# Editing a minibinder against a DUF2019 protein

The target was a DUF2019 domain-containing protein from Gammaproteobacteria, possibly just one domain of it.

Target sequence: MAISEGDWNKFKELRKIALERFHLGVLSNAKSVSENEALSPVNRYRTLCRLVMGRDKDIVRIFDGFSRSWALDSLALMVAHDLLTDTELEVLSEGARDAISYAVRQPYEINWVDLPESAP

Starting 79-residue minibinder: DDEETPEQFAESLLRKLRLAAEDGPAALFAVLRRALLGTGDPAAFDRFLSPRLVEDERPRYEEAFREVVEEVRAEAARR

Structure prediction before any mutation:
Amino acid sequence: MAISEGDWNKFKELRKIALERFHLGVLSNAKSVSENEALSPVNRYRTLCRLVMGRDKDIVRIFDGFSRSWALDSLALMVAHDLLTDTELEVLSEGARDAISYAVRQPYEINWVDLPESAP
Amino acid sequence: DDEETPEQFAESLLRKLRLAAEDGPAALFAVLRRALLGTGDPAAFDRFLSPRLVEDERPRYEEAFREVVEEVRAEAARR
């Protein structure tokens, strides 16, 4: 599972791109949550809390561990969250692309909270 | 080089393991397996992780680590 030096150098650049997209995606989702007038302010707030707390954990899962030993797994997670395109992955060797080919793209979605406002 | 140090590696791994433990034993096993295959160093548990574990974490992590080592050895024996 060792990454080649060439793929390691490409990983470092791909990671920068993915991390920026990750943060921009969170900010875009937060804006959508804040502006959704179909939900009460309290449910927008609950949705925002869920969003930020969940994405903060994903930072650790995807991006923590800046090492050659984690690089291929991190790339697979970046692909699984749709943070890198197939075209961008072409910079990697065939071996690296094959190693991460099991990743299935599941773009982030907003998990809306829609609970009754009034409690008993 | 800009790669993390062994101490930074241990800290990162511990954060990942604690999140995985919240998800259950299978997730914990998967993170340990990736770490072992990536480093190729089964002694990493004793060198880096074991001193950083709190007492009530230790039995679960040691059990999961043993299972990972057994799986990796079984895979190697197949070829």

The target's site centred on a loop from Asp64 to Ser67. Helices supplied Lys57, Val60 and Arg61 before it and Arg68, Ser69, Trp70 and Asp73 after it, with Trp8 and Lys12 nearby.

All structures and effects on binding here were computed estimates, not measurements. Every edit was in the binder, and each mutant was built from and compared with the baseline, the best design so far.

## Leu19→Val and Gly38→Val

Leu19, in the binder's first helix, rested against target Lys57 and Val60, while Gly38, in the second, grazed target Ser69. When these edits were introduced, predicted binding improved.

Val19 also reached target Arg61, and Val38 settled against target Ser69. Snugger packing at either position could explain the gain. Both edits were kept.

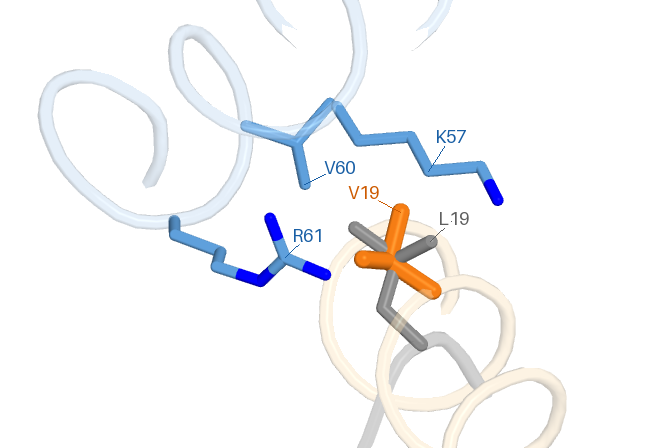
Leu19→Val, with the old side chain gray, the new one orange, and target Lys57, Val60 and Arg61 blue. Here and below, any dashes link polar atoms that lie close in one sampled model; the text goes by what most predictions agree on, which may be fewer bonds.

## Asp2→Ile and Glu4→Met

In the binder's N-terminal loop, Asp2 formed a salt bridge with target Lys12 and touched target Phe66, whose backbone hydrogen-bonded to Glu4. Relative to the baseline, modelled binding deteriorated.

Ile2 found no lasting contact, and Met4 touched Phe66 without hydrogen bonds. Hydrophobic side chains apparently could not replace the polar interactions.

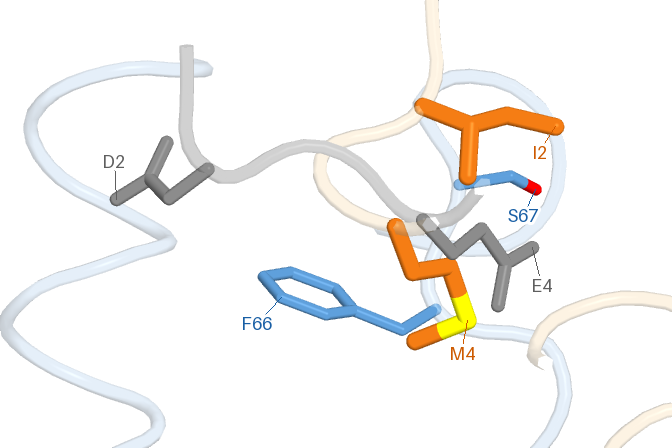
Glu4→Met and Asp2→Ile near target Phe66 and Ser67, with the old binder overlaid on the new pose.

## Glu22→Trp and Arg34→Trp

Glu22, in the first helix, paired with target Lys57. Arg34, in the second, paired with target Asp73 and leaned on target Trp70. The interaction was predicted to be strongly disfavoured in this mutant.

Both tryptophans still touched those partners, but neither could form a salt bridge, which probably outweighed any benefit of their bulk.

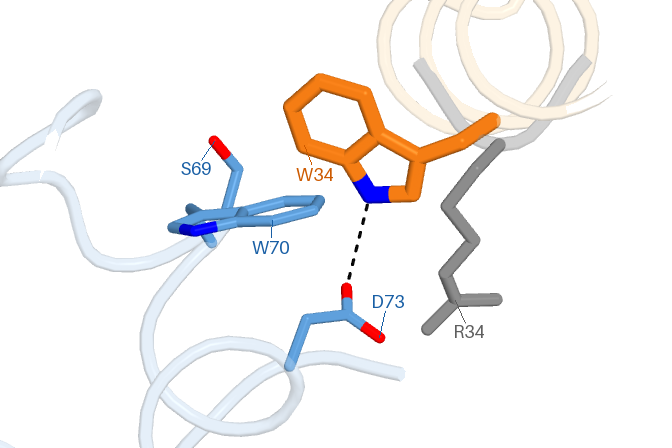
Arg34→Trp beside target Ser69, Trp70 and Asp73.

## Phe9→Leu and Val54→Thr

Phe9, in the first helix, touched target Trp70, while the binder's loop residue Val54 had no regular target partner. With these edits introduced, computed binding improved.

Leu9 reached target Gly65 and Ser67 as well as Trp70, whereas Thr54 stayed out of the interface. Leucine may have fitted the target loop better, though its effect was not isolated. Both edits joined the baseline.

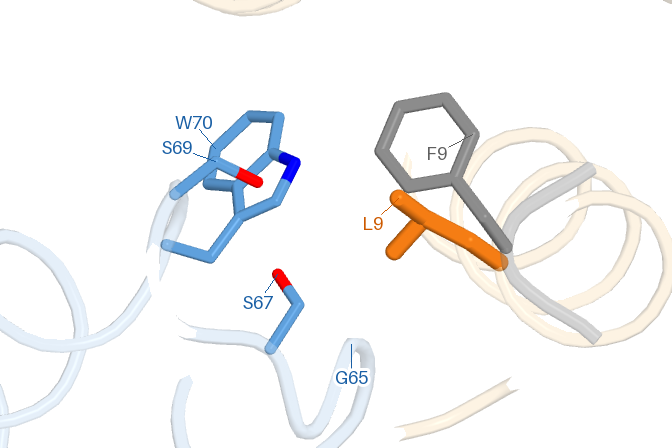
Phe9→Leu among target Gly65, Ser67, Ser69 and Trp70.

## Ser12→Asn and Val19→His

Along the first helix, Ser12 touched target Asp64, and Val19 met target Lys57, Val60 and Arg61. Against the baseline, predicted binding declined.

Asn12 added target Gly65, but His19 lost Arg61, and binder Lys16 lost hydrogen bonds to the Val60 and Arg61 backbone. The larger side chains may have displaced that lysine.

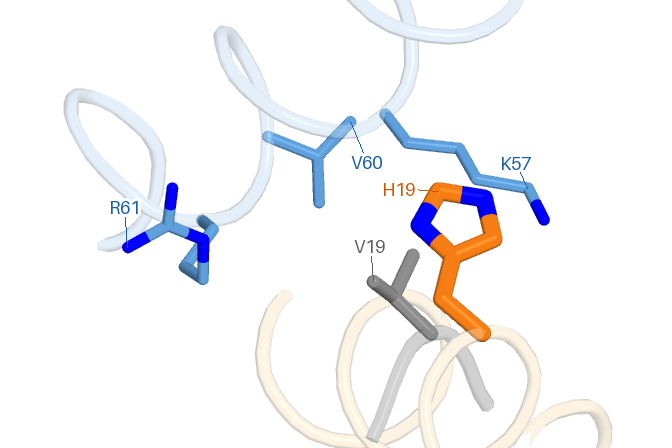
Val19→His facing target Lys57, Val60 and Arg61.

## Glu3→Gln and Arg34→Asn

Glu3, in the N-terminal loop, touched target Ser67 and held target Arg68 by a salt bridge and a bond to its backbone. Arg34 paired with target Asp73. The modelled interaction was disfavoured in this mutant.

Both amides hydrogen-bonded to the former charge partners, so losing one or both salt bridges was the likely cost.

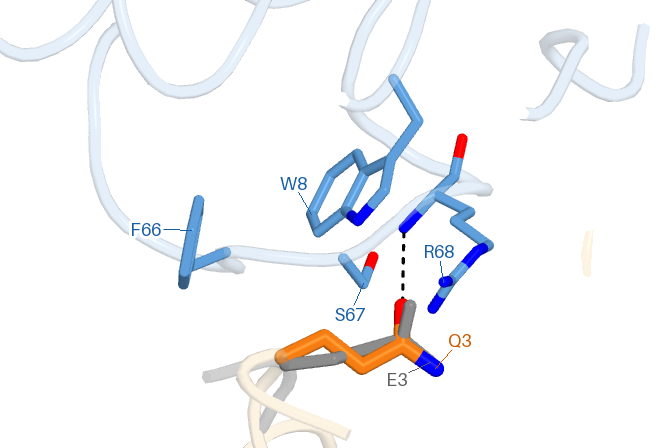
Glu3→Gln near target Trp8, Phe66, Ser67 and Arg68.

## Glu3→Gln and Leu9→Ile

Glu3 paired with target Arg68, and Leu9 spanned target Gly65, Ser67 and Trp70. Introducing these edits left predicted binding essentially unchanged.

Gln3 hydrogen-bonded to Arg68 and touched target Trp8, Ile9 kept only Ser67, and binder Asp2 regained a salt bridge to target Lys12. Gains and losses may have balanced. This also cast suspicion on Arg34→Asn in the previous mutant. Neither edit was kept.

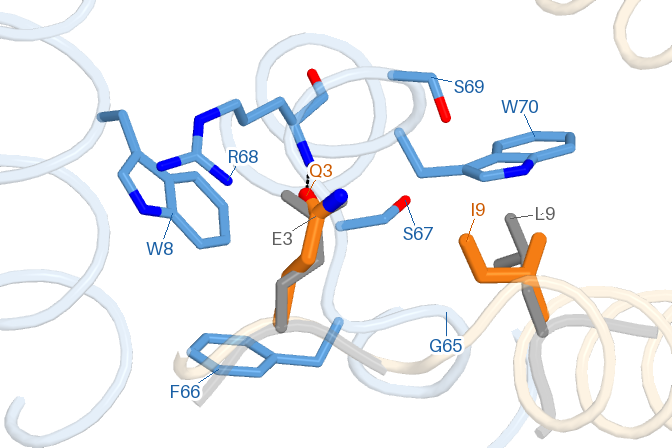
Glu3→Gln and Leu9→Ile beside target Trp8 and Gly65 through Trp70.

## Lys16→Thr and Asp23→Tyr

From the first helix, Lys16 hydrogen-bonded to the backbone of target Val60, Arg61 and Asp64, while Asp23 paired with Arg61. Compared with the baseline, computed binding fell sharply.

No reliable bound structure emerged. Threonine was plausibly too short to replace lysine, and tyrosine lacked aspartate's charge.

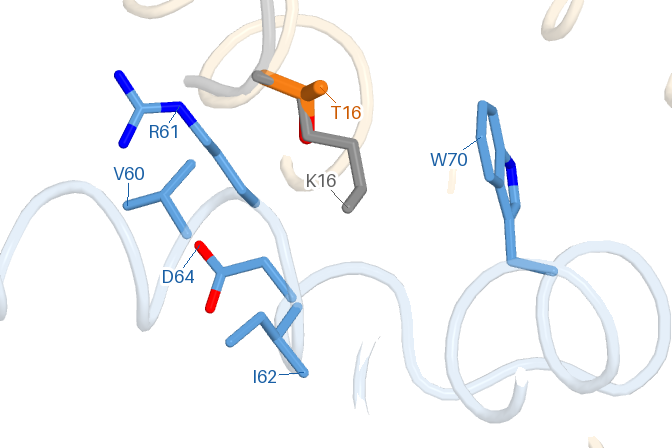
Lys16→Thr overlaid on the earlier pose, near target Val60, Arg61 and Asp64.

## Glu3→Asp and Val38→Glu

Glu3 lay against target Ser67 and Arg68, and Val38 by now touched target Trp70. In this mutant, the predicted interaction was heavily disfavoured.

Asp3 kept only the Arg68 salt bridge, and binder Glu4 lost its backbone pairing with target Phe66. Glu38 traded Trp70 for hydrogen bonds to target Ser67 and Ser69. A loosened binder loop, lost hydrophobic packing, or both could have been responsible.

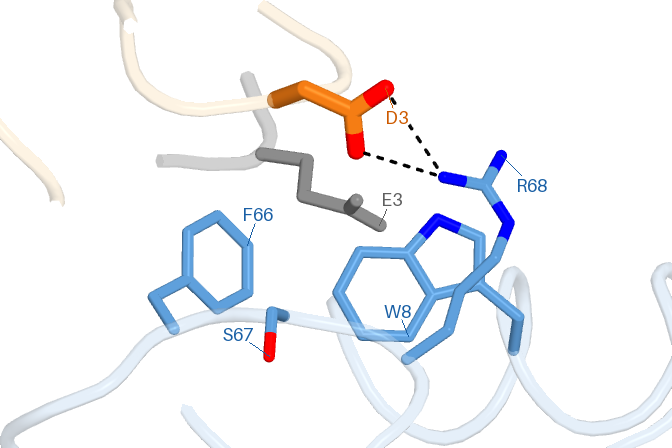
Glu3→Asp near target Trp8, Phe66, Ser67 and Arg68.

## Glu3→Lys and Glu22→Asp

Glu3 and Glu22 paired with target Arg68 and Lys57, respectively. When both were edited, modelled binding weakened greatly.

Asp22 kept its salt bridge, but Lys3 disengaged, and binder Glu4 lost its backbone pairing with target Phe66. Repulsion from Arg68 was a plausible cause.

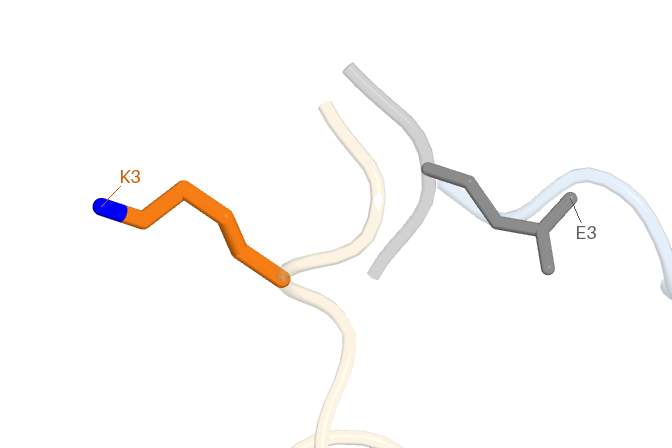
Glu3→Lys, with the old binder overlaid on the new pose and no target residue close enough to draw.

## Glu4→Lys and Glu22→Asp

Glu4 touched target Gly65 and bonded to the target's Phe66 backbone through both backbone and side chain. Glu22 paired with target Lys57. Relative to the baseline, predicted binding worsened.

Asp22 again kept its bridge. Lys4 kept the backbone pairing but lost the side-chain bond, probably because lysine's ammonium group cannot accept hydrogen bonds.

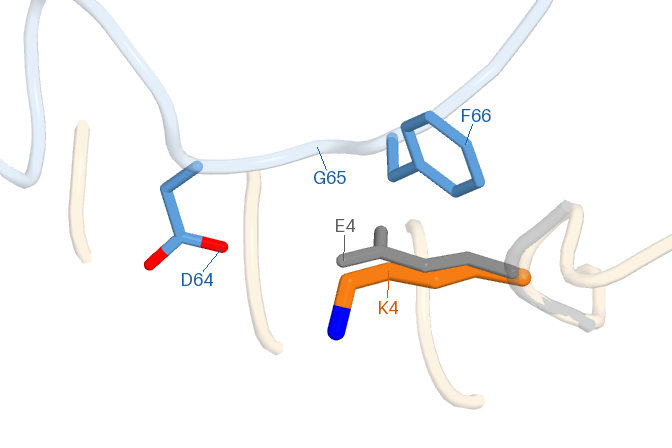
Glu4→Lys beside target Asp64, Gly65 and Phe66.

## Glu4→Arg and Glu22→Thr

Glu4 gripped the backbone of target Phe66, and Glu22 offset the charge of target Lys57. The computed interaction was strongly disfavoured in this mutant.

Arg4 touched Phe66 without hydrogen bonds, and Thr22 offered Lys57 only a hydrogen bond. Weakening both ends of the interface may explain the large drop.

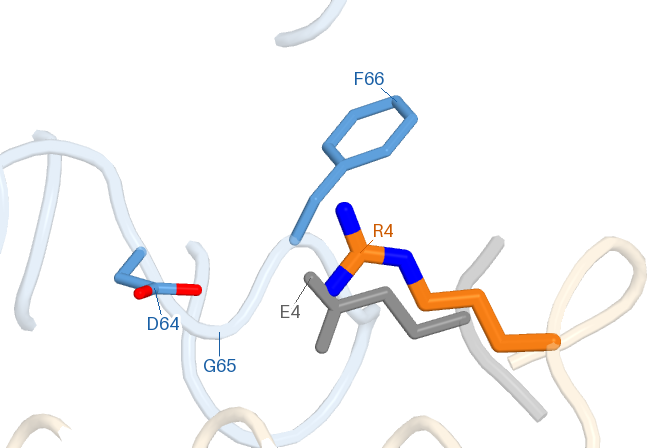
Glu4→Arg beside target Asp64, Gly65 and Phe66.

## Arg15→Lys and Val19→Ala

Arg15, in the first helix, paired with target Asp64, while Val19 nestled among target Lys57, Val60 and Arg61. Introducing these edits greatly weakened predicted binding.

The binder could not be placed with confidence. Lysine lacks arginine's forked hydrogen-bonding group and alanine fills less space than valine, so either could have mattered.

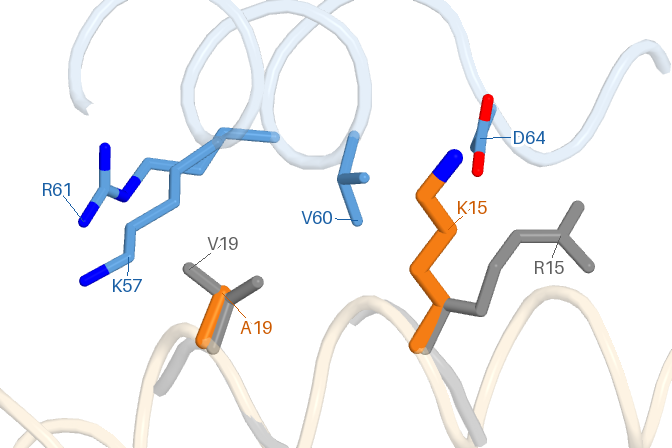
Val19→Ala and Arg15→Lys overlaid on the earlier pose, near target Lys57, Val60, Arg61 and Asp64.

## Glu3→Asp and Ser12→Gln

Glu3 contacted target Ser67 and Arg68, and Ser12 touched target Asp64. Against the baseline, modelled binding deteriorated steeply.

Gln12 gained bonds to the backbone of target Gly65 and Phe66. However, Asp3 again kept only its salt bridge, and binder Glu4 lost its backbone pairing. The repeat suggested that position 3 needed length, beyond charge alone.

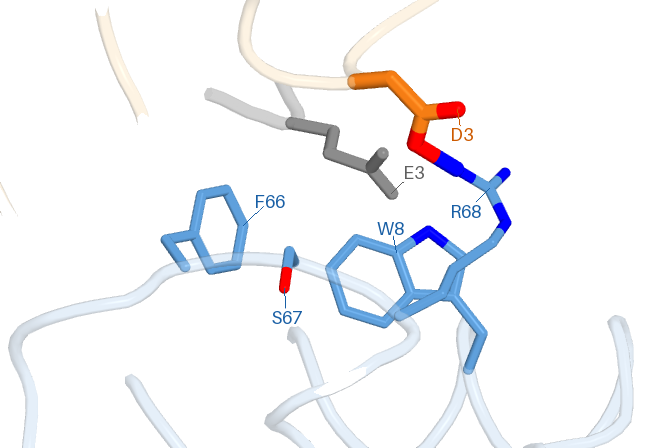
Glu3→Asp beside target Trp8, Phe66, Ser67 and Arg68.

## Asp23→Leu and Arg34→Lys

Asp23 and Arg34 formed salt bridges with target Arg61 and Asp73, respectively. This mutant's interaction was predicted to be heavily disfavoured.

The complex was too uncertain to read contacts from. Leucine could not pair with Arg61, a possible cause, but the lysine may also have contributed.

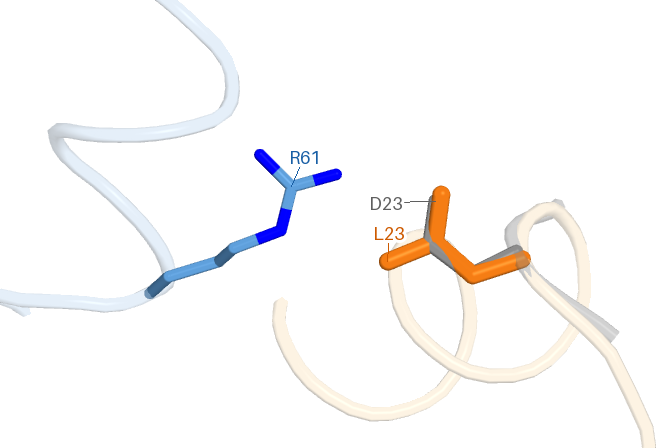
Asp23→Leu overlaid on the earlier pose, beside target Arg61.

## Glu3→Trp and Arg34→Lys

Glu3 held target Arg68, and Arg34 met target Trp70 and Asp73. Once these edits were introduced, computed binding was far weaker.

Lys34 kept both partners, and Trp3 lay against target Trp8 and Arg68. Binder positions 1 and 3 lost their Arg68 salt bridges, however, and Glu4 lost its backbone pairing. The bulky ring may have shifted the binder's loop.

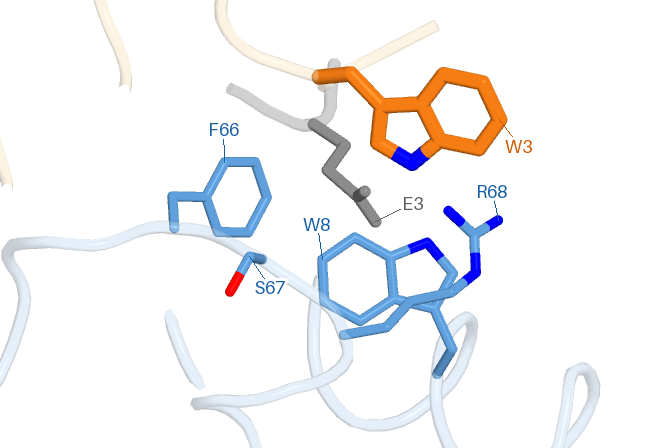
Glu3→Trp among target Trp8, Phe66, Ser67 and Arg68.

## Glu4→Asp and Val31→Leu

Glu4 touched target Gly65 and bonded to target Phe66, while Val31, in the second helix, had no consistent target contact. Relative to the baseline, predicted binding improved.

Asp4 preserved the Phe66 hydrogen bonds, and Leu31 just brushed target Trp70. Binder Asp2, Ser12 and Ala35 gained interactions with target Lys12, Gly65 and Trp70, respectively. Either edit may have seated the binder better, and both were kept.

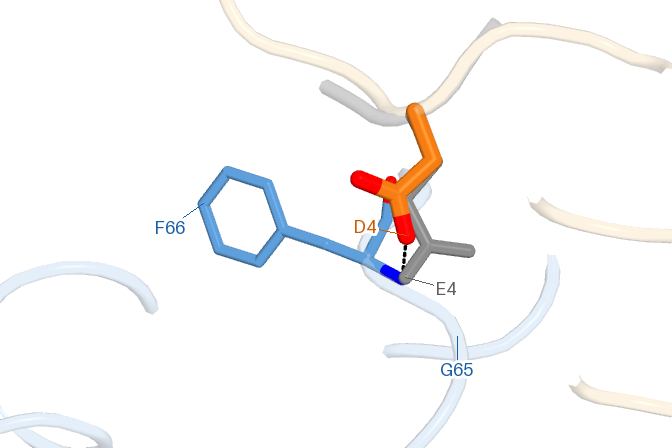
Glu4→Asp beside target Gly65 and Phe66.

## Asp4→Thr and Lys16→Asn

Both positions bonded to target backbone, Asp4 at Phe66 and Lys16 at Val60, Arg61 and Asp64. The modelled interaction was strongly disfavoured in this mutant.

No trustworthy pose resulted, as with the earlier Lys16 replacement. That hinted at a need for lysine's reach and charge, although Lys16 was never edited alone.

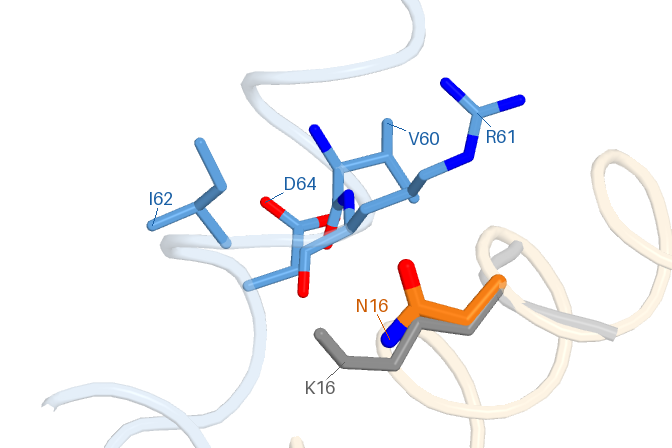
Lys16→Asn overlaid on the earlier pose, near target Val60, Arg61, Ile62 and Asp64.

## Asp4→Trp and Leu9→His

Asp4 bonded to target Phe66, and Leu9 rested on target Gly65 and Ser67. With these edits introduced, predicted binding weakened.

Trp4 kept the backbone pairing but not the side-chain hydrogen bond, and His9 touched only Ser67. Either loss could have accounted for the decline.

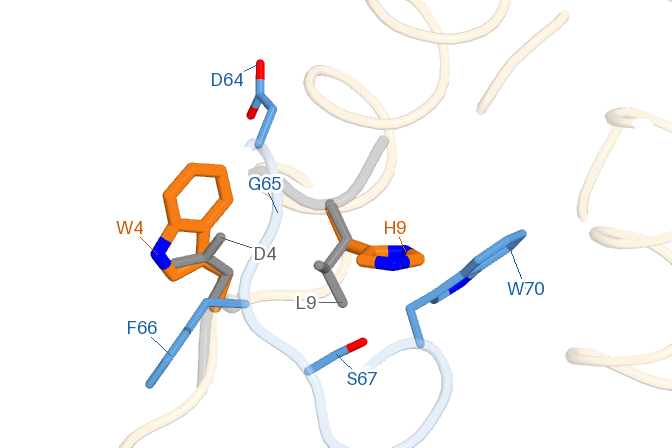
Asp4→Trp and Leu9→His near target Asp64 through Ser67 and Trp70.

## The resulting design and what this target wants

The best design carried Glu4→Asp, Phe9→Leu, Leu19→Val, Val31→Leu, Gly38→Val and Val54→Thr. It was predicted to bind far better than the start, with a confidently modelled interface.

Final sequence: DDEDTPEQLAESLLRKLRVAAEDGPAALFALLRRALLVTGDPAAFDRFLSPRLTEDERPRYEEAFREVVEEVRAEAARR

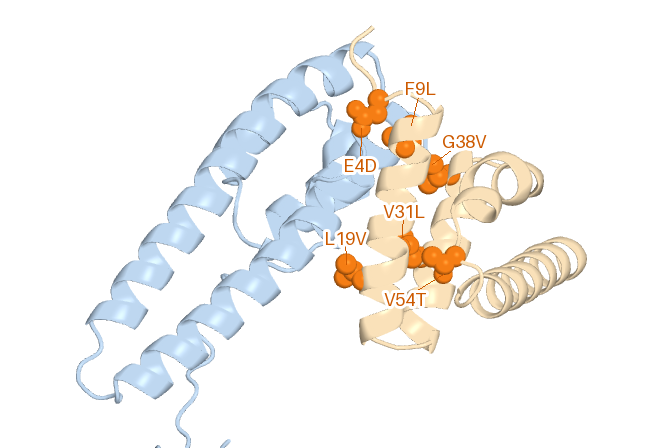
The final complex, with the target pale blue, the binder pale orange and the changed side chains as orange spheres.

Because edits came in pairs, preferences at single positions remained inferences. The predictions favoured an acidic binder N-terminus facing target Lys12 and Arg68. Position 3 suited glutamate, with the similarly sized glutamine apparently tolerated, and position 4 suited a carboxylate bonded to the backbone of target Phe66.

Along the helices, they favoured Lys16 reaching the target backbone, with binder Arg15, Glu22, Asp23 and Arg34 pairing with target Asp64, Lys57, Arg61 and Asp73, respectively. Modest hydrophobic side chains completed the fit: Leu9 against the target loop, Val19 by target Val60, and Leu13, Ala35 and Val38 around target Trp70.

The predictions argued against positive charge at binder positions 3 and 4, a shorter or much bulkier residue at 3, shortening Lys16, and trading the helical salt bridges for neutral side chains.